# Designing an antibody against a SUI1 domain protein

The target is a SUI1 domain-containing protein from Dinophyceae, possibly just one domain of it. The site spans helices and neighbouring loops and strands. Every structure and outcome here is computed, not measured.

Target: MDFAGFEGGGGFDKSDADSNKVHIRMQQRNGRKSWTTVAGFPESVRLPKTGTVLAVDFDKILRALKKTFKTNGVLIKDAEHGSVIQLQGDIRKEVAEFLIEVTAIITKDKVMVHGA

Starting antibody Fv: VH: EVQLQESGPSLVKPSQTLSLTCSVTGDLPDIEAISWIRKFPGNKLEYMGYINLLGITAYHPSLKSRISITRDTSKNQHYLQLSSVTTEDTATYYCANRILQYWGEGTLVTVSA VL: DIVLTQSPATLSVTPGDSVSLSCRASQSVGDNLHWYQQKSHESPRLLIKYAYRLMSGIPSRFSGSGSGTDFTLSINSVETEDFGMYFCQQGVLQVYTFGGGTKLEIK

This is the structural model for those sequences.
Amino acid sequence: MDFAGFEGGGGFDKSDADSNKVHIRMQQRNGRKSWTTVAGFPESVRLPKTGTVLAVDFDKILRALKKTFKTNGVLIKDAEHGSVIQLQGDIRKEVAEFLIEVTAIITKDKVMVHGA
Amino acid sequence: EVQLQESGPSLVKPSQTLSLTCSVTGDLPDIEAISWIRKFPGNKLEYMGYINLLGITAYHPSLKSRISITRDTSKNQHYLQLSSVTTEDTATYYCANRILQYWGEGTLVTVSA
Amino acid sequence: DIVLTQSPATLSVTPGDSVSLSCRASQSVGDNLHWYQQKSHESPRLLIKYAYRLMSGIPSRFSGSGSGTDFTLSINSVETEDFGMYFCQQGVLQVYTFGGGTKLEIK
């Protein structure tokens, strides 16, 4: 599967990794096909009051994205780059809005939408 | 389709705790945060707060000391507790999804001696 | 805390009139301003997201405009089904706020 989300402007800058930023990109594939990728979405969240670490269920997020946007998608798990969500089509803005507003796990200042 | 339904008592005495349940059915993604909103007499709306998938909450500053929003994912239910109520808490209470597209029917709660 | 001020408080019109409802924010909300309709004995209905994005199923006579602090909901040729309350809501903060509402009523 494509590694579009691991390359280019949203790469693995140490400062970006430390800030926990989410990178949303589009990659044009072979003419008319495009893909939206989400890299850096939190694998877990630490509750400030208790210190408890809660795992993020990426399979649930992927299913919700596919259903909401009526598109195909895959979850790519890479030892170097972590979990990357890949969705068919250029829906970068819509995906960013979903991840920020619907999940309420991340805030707008933690999300970078590239090329939009 | 998505349905949200509020349930609980319609009458609560001052100083008691108001407790409401929101039952969610249909195609709402499990990961979506659930909001509580109330409408006062005089048609004023107040966003009370939300709870997300991970159980993280955010509350209206004026309610922080009295409000608790919780969830039971196994039952697909969300709960609102508002302690130490007064007549000023008389309102129609709604649950809704985070982006406020799907709303429950609302339940009128009267706080009266 | 972001305060939303709606004006006028009440707007009395005859069906067929075109109207504009104002919402002003105490600080910039960018385009993160949303509009709702609430008819008697109903739950609020989302009309417009992000200042101007008309929700599916909402008649094209409704439109929104503005950014920053000044926003307008417009209804071209009001129909009898349009009477009711209209609210704006900011989505910038974790805890949303609503405007005080505009009542659209028959003259």

Numbering is sequential along each chain. Binder residues are marked heavy-chain or light-chain. Each mutant is built on the running best and compared with it.

## Around the heavy-chain loops and light-chain CDR-L2

Heavy-chain Asn52 hydrogen-bonds to the backbone of target Ala104, and heavy-chain Arg98 grazes target Glu101, Val102 and Ala104. Do Asn52 to Tyr and Arg98 to Asn push predicted affinity up or down? Far down. No reliable pose emerges. Tyrosine may crowd the backbone, but either mutation could be responsible.

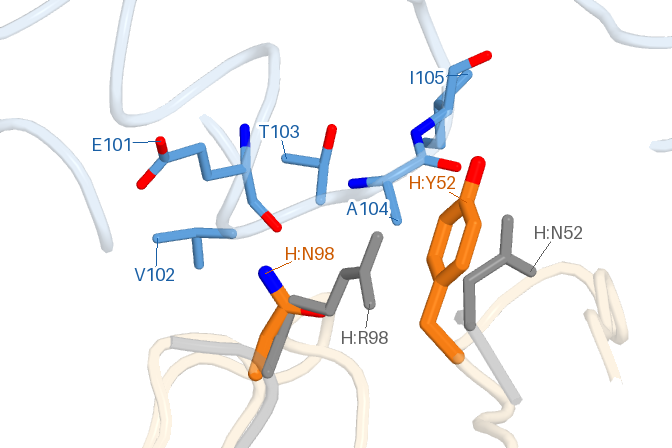
Heavy-chain Asn52 to Tyr and Arg98 to Asn overlaid on the earlier pose by target Glu101 to Ile105, with old side chains gray, new ones orange and target residues blue. Each close-up shows one of several predicted models, with close polar atoms joined by dashes; some don't hold up in repeat predictions, and the text doesn't count them.

Heavy-chain Asp27 pairs with target Lys67, heavy-chain Ile99 brushes target Glu101 and Val102, and light-chain Arg53 pairs with target Glu97. Would heavy-chain Asp27 to Glu, Asn52 to Ile and Ile99 to Tyr, plus light-chain Arg53 to Ala, loosen the modelled grip? Yes, it would loosen. The pose is uncertain. Isoleucine cannot make asparagine's hydrogen bond, though that is only one suspect.

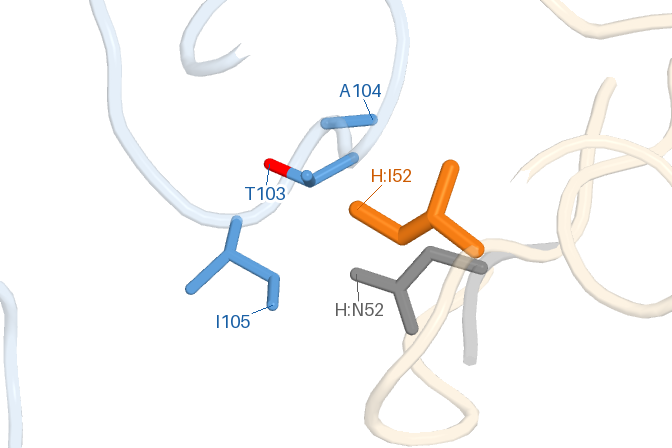
Heavy-chain Asn52 to Ile overlaid on the earlier pose by target Thr103, Ala104 and Ile105.

Besides pairing with target Glu97, light-chain Arg53 sits near the like-charged target Lys93. How does Arg53 to Trp affect predicted binding? Negligibly, most likely. Tryptophan finds no lasting contact, while heavy-chain Leu28 and Ile99 settle against target Ala64 and Glu101 respectively. Those gains and the relieved repulsion may offset the lost salt bridge.

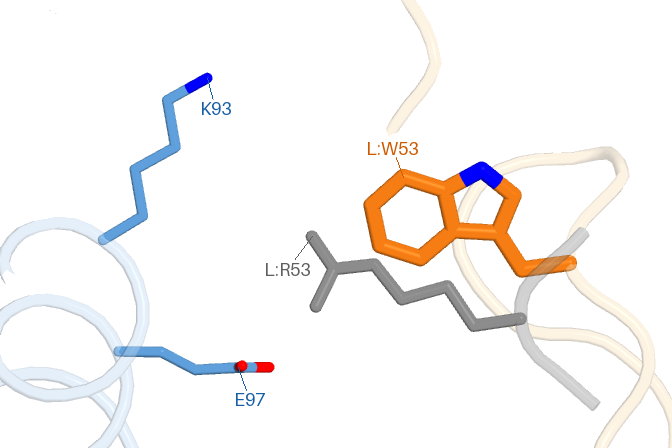
Light-chain Arg53 to Trp with target Lys93 and Glu97.

Heavy-chain Glu32 rests against target Val102. Does Glu32 to Asp improve predicted binding, or is it a liability? It's a liability. No dependable pose remains. Aspartate, one carbon shorter, may offer valine less nonpolar surface.

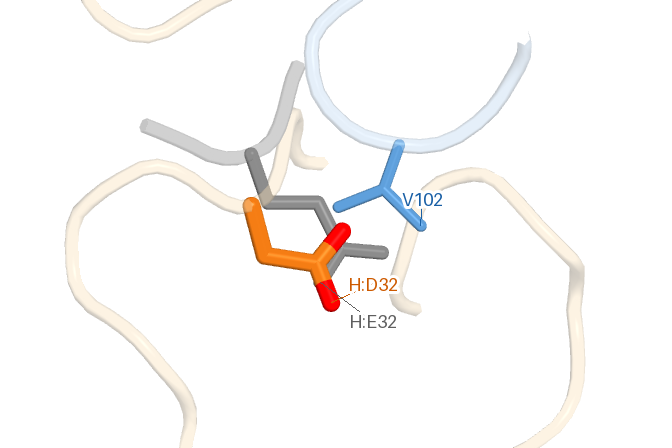
Heavy-chain Glu32 to Asp with target Val102.

Heavy-chain Ile31 nestles among target Ile61, Ala64, Phe98 and Thr103. Does Ile31 to Leu, with Thr replacing light-chain Arg53 opposite target Glu97, move predicted affinity up or down? Neither, it seems. Both new residues lack persistent contacts and the binder shifts. Heavy-chain Ala33 loses its backbone bond to target Val102, but heavy-chain Glu32 pairs with target Lys60, perhaps compensating.

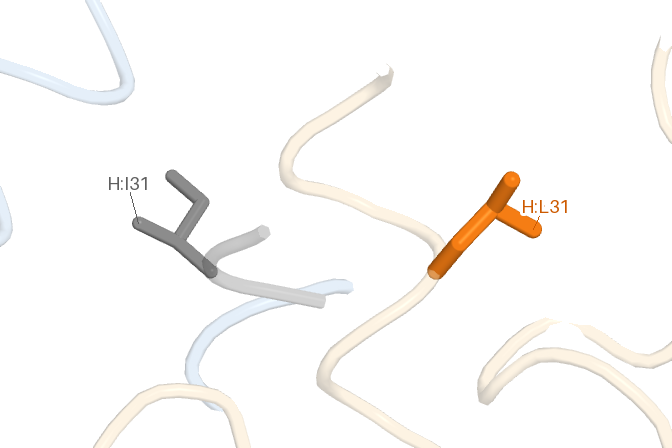
Heavy-chain Ile31 to Leu, with the old binder overlaid on the new pose and no target residue near enough to draw.

## Around CDR-H2 and CDR-L3

Heavy-chain Tyr50 lies against target Ala104. Would Tyr50 to Arg cost the binder its modelled grip? No, it stays about the same. Arginine keeps that contact and adds a hydrogen bond to the same residue's backbone, suggesting that either long side chain can serve.

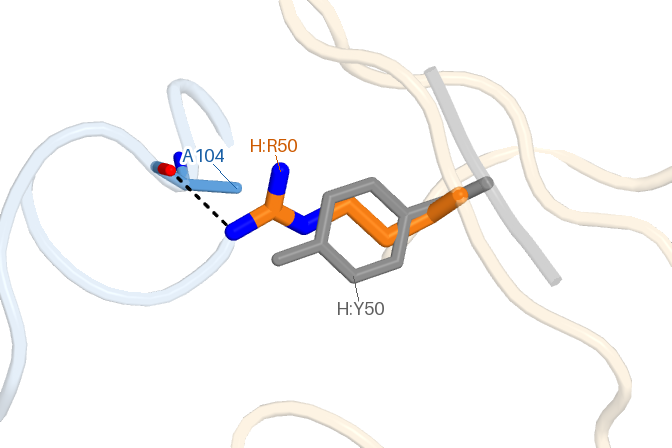
Heavy-chain Tyr50 to Arg with target Ala104.

Heavy-chain Asp27, Glu32, Asn52 and Ile56 meet target Lys67, Val102, Ala104 and Leu47 respectively. What is the predicted impact of Asp27 to Asn, Glu32 to Asp, Asn52 to His and Ile56 to Leu? Strongly negative, most likely. The binder cannot be placed with confidence. Asp32 already hurt alone, and losing the charge at heavy-chain position 27 may add to the damage.

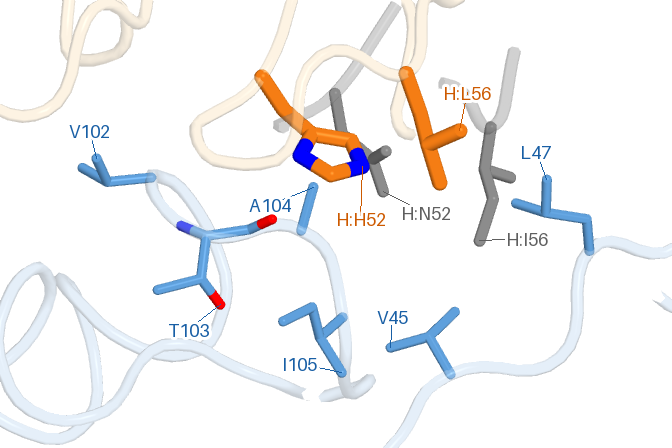
Heavy-chain Asn52 to His and Ile56 to Leu with target Val45, Leu47 and Val102 to Ile105.

Heavy-chain Leu53 and light-chain Val92, Leu93 and Gln94 have no regular target contact. Do heavy-chain Leu53 to Phe and light-chain Val92 to Ala, Leu93 to Glu and Gln94 to Leu help or hinder predicted binding? They help, and this mutant becomes the running best. Heavy-chain Phe53 reaches target Ile61, Thr103 and Ile105, and light-chain Leu94 meets target Thr107, while the other two stay clear. Heavy-chain Tyr50 also hydrogen-bonds to the backbone of target Ala104. Added nonpolar burial is a plausible cause, though the four mutations share the credit.

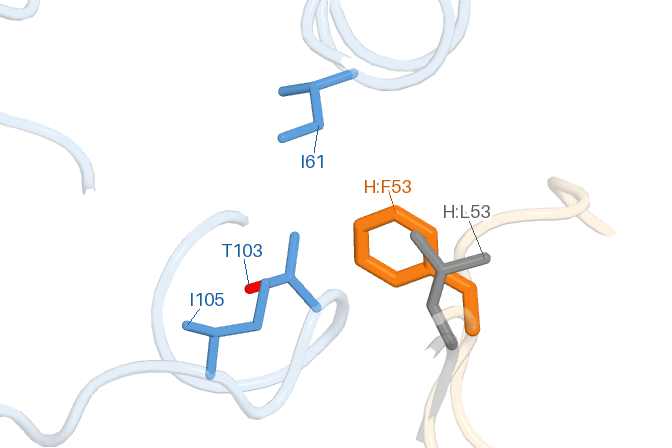
Heavy-chain Leu53 to Phe with target Ile61, Thr103 and Ile105.

Heavy-chain Asn52 now only skims target Thr103 to Ile105, while heavy-chain Arg98 bonds to the backbone of target Glu101 and leans on target Ala104. Which way do Asn52 to Phe and Arg98 to Tyr push predicted affinity? Sharply down. No trustworthy pose is found. Two rings may be too bulky beside this stretch of backbone.

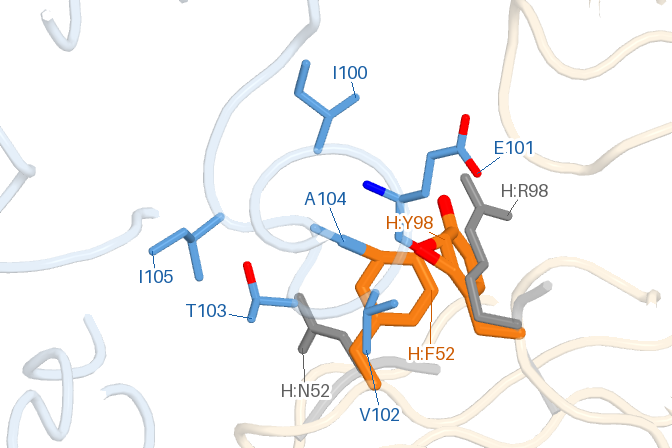
Heavy-chain Arg98 to Tyr and Asn52 to Phe with target Ile100 to Ile105.

Heavy-chain Gly55 makes no sustained contact with the target. Would Gly55 to Asp weaken the modelled grip? No, it tightens greatly, giving a new running best. Aspartate makes no sustained contact either. However, heavy-chain Phe53 takes over target Ala64 and Phe98 from heavy-chain Ile31, and heavy-chain Tyr59 reaches target Lys49. Replacing flexible glycine may steady the loop, or the charge may suit the lysine-rich site.

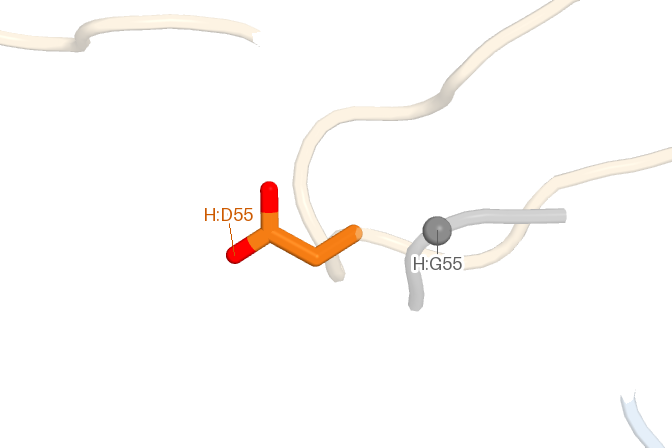
Heavy-chain Gly55 to Asp, with no target residue near enough to draw.

## Across both chains

Neither heavy-chain Leu28 nor light-chain Val29 stays in touch with the target. How do Leu28 to Asn and Val29 to Ile affect predicted binding? Positively, most likely, and both join the running best. Heavy-chain Asn28 just grazes target Lys67, and light-chain Ile29 stays clear. Heavy-chain Ile31 leaves target Val102 and regains target Ala64 and Phe98, so the benefit may be indirect.

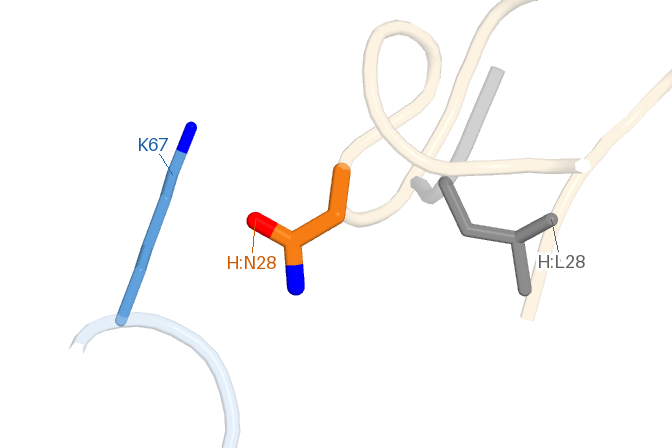
Heavy-chain Leu28 to Asn with target Lys67.

Heavy-chain Phe53 now contacts target Lys60, Ile61, Ala64, Phe98, Val102 and Thr103, and its backbone hydrogen-bonds to that lysine. Is Phe53 to Leu a predicted asset or a liability? A severe liability. Leucine keeps only target Thr103. Heavy-chain Ile31 loses target Ala64 and Phe98, and heavy-chain Asp30 loses its salt bridge to target Lys67. The broad ring apparently fills a patch that leucine cannot, holding its neighbours in place.

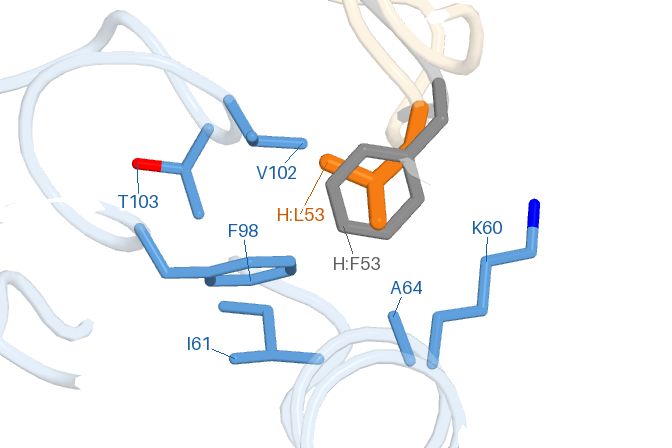
Heavy-chain Phe53 to Leu with target Lys60, Ile61, Ala64, Phe98, Val102 and Thr103.

Light-chain Leu94 sits against target Ile105 and Thr107. Does Leu94 to Ser send predicted affinity up or down? Down. Serine holds neither, and heavy-chain hydrogen bonds to the target backbone rearrange. Since the original glutamine also made no lasting contact, this spot probably prefers a sizeable nonpolar side chain.

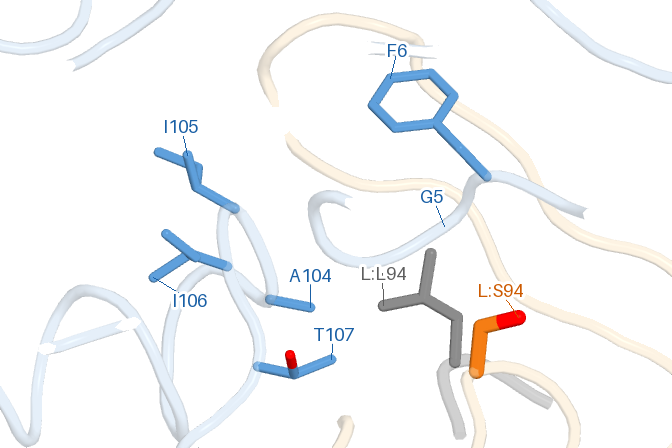
Light-chain Leu94 to Ser with target Gly5, Phe6 and Ala104 to Thr107.

Heavy-chain Ile99 touches target Glu101, and light-chain Arg53 pairs with target Glu97 near the like-charged target Lys108. Would Ile99 to Thr with Arg53 to Asp loosen the modelled grip? No, it stays much the same. Threonine keeps the contact, aspartate makes none, and light-chain Lys49 loses its salt bridge to target Glu101. These charge pairs may contribute little, as exposed ones often do.

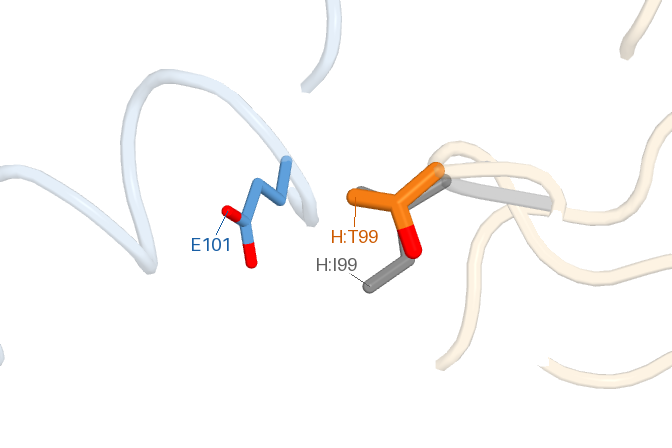
Heavy-chain Ile99 to Thr with target Glu101.

In the heavy chain, Asn28 grazes target Lys67, Glu32 has no steady partner, Ala58 brushes target Pro48, and Arg98 lies on target Glu101 and Ala104. What is the predicted impact of Asn28 to Leu, Glu32 to Trp, Ala58 to Ser and Arg98 to Tyr? Negative, most likely. Leucine meets target Lys67 and Thr68, tryptophan meets target Val102, serine makes no stable contact, and tyrosine keeps only target Ala104. The pose shifts, separating heavy-chain Tyr50 from target Ala104 and heavy-chain Ile31 from target Ala64. The new contacts may come at the expense of better ones.

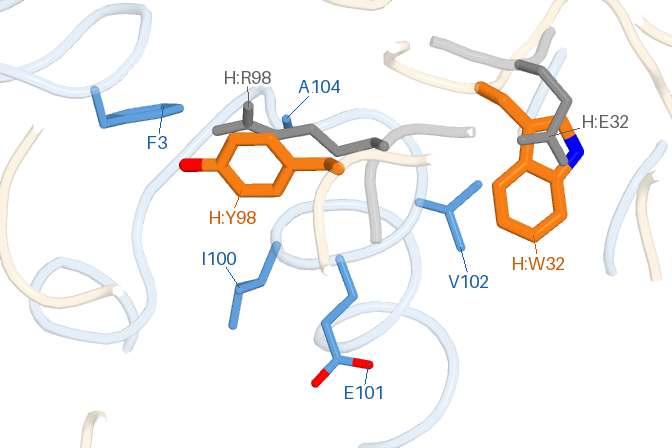
Heavy-chain Arg98 to Tyr and Glu32 to Trp with target Phe3, Ile100, Glu101, Val102 and Ala104.

## What this target wants

The best design overall carries heavy-chain Leu28 to Asn, Leu53 to Phe and Gly55 to Asp, with light-chain Val29 to Ile, Val92 to Ala, Leu93 to Glu and Gln94 to Leu. It is predicted to bind far better than the start, with a confidently modelled interface.

Final design: VH: EVQLQESGPSLVKPSQTLSLTCSVTGDNPDIEAISWIRKFPGNKLEYMGYINFLDITAYHPSLKSRISITRDTSKNQHYLQLSSVTTEDTATYYCANRILQYWGEGTLVTVSA VL: DIVLTQSPATLSVTPGDSVSLSCRASQSIGDNLHWYQQKSHESPRLLIKYAYRLMSGIPSRFSGSGSGTDFTLSINSVETEDFGMYFCQQGAELVYTFGGGTKLEIK

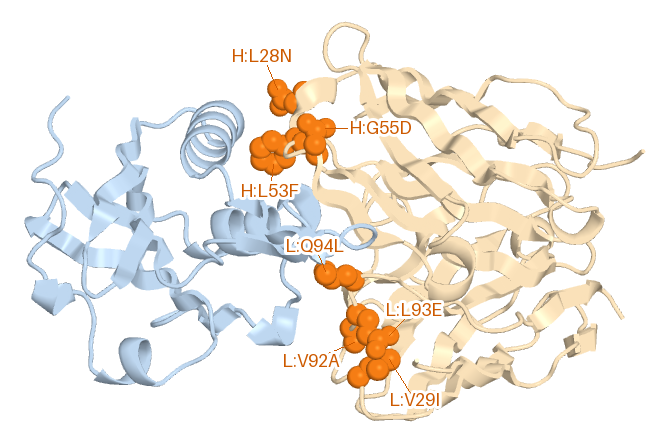
The final complex, with the target pale blue, the binder pale orange and side chains that differ from the start as orange spheres.

The predictions favor a nonpolar core. Heavy-chain Phe53 covers the patch around target Ile61, Ala64 and Phe98, flanked by heavy-chain Ile31 and Leu54, while light-chain Leu94 covers target Ile105 and Thr107. They also favor aspartate over glycine at heavy-chain position 55, despite its lack of direct contact.

The backbone of target Thr103 and Ala104 takes hydrogen bonds from heavy-chain Asn52 and Tyr50 respectively. Every mutant replacing heavy-chain Asn52 or Arg98 fared worse, so keeping both is prudent, though neither was changed alone. Light-chain position 53 looks tolerant despite its salt bridge.

The predictions argue against shrinking heavy-chain Phe53, making light-chain Leu94 small and polar, or shortening heavy-chain Glu32 to aspartate.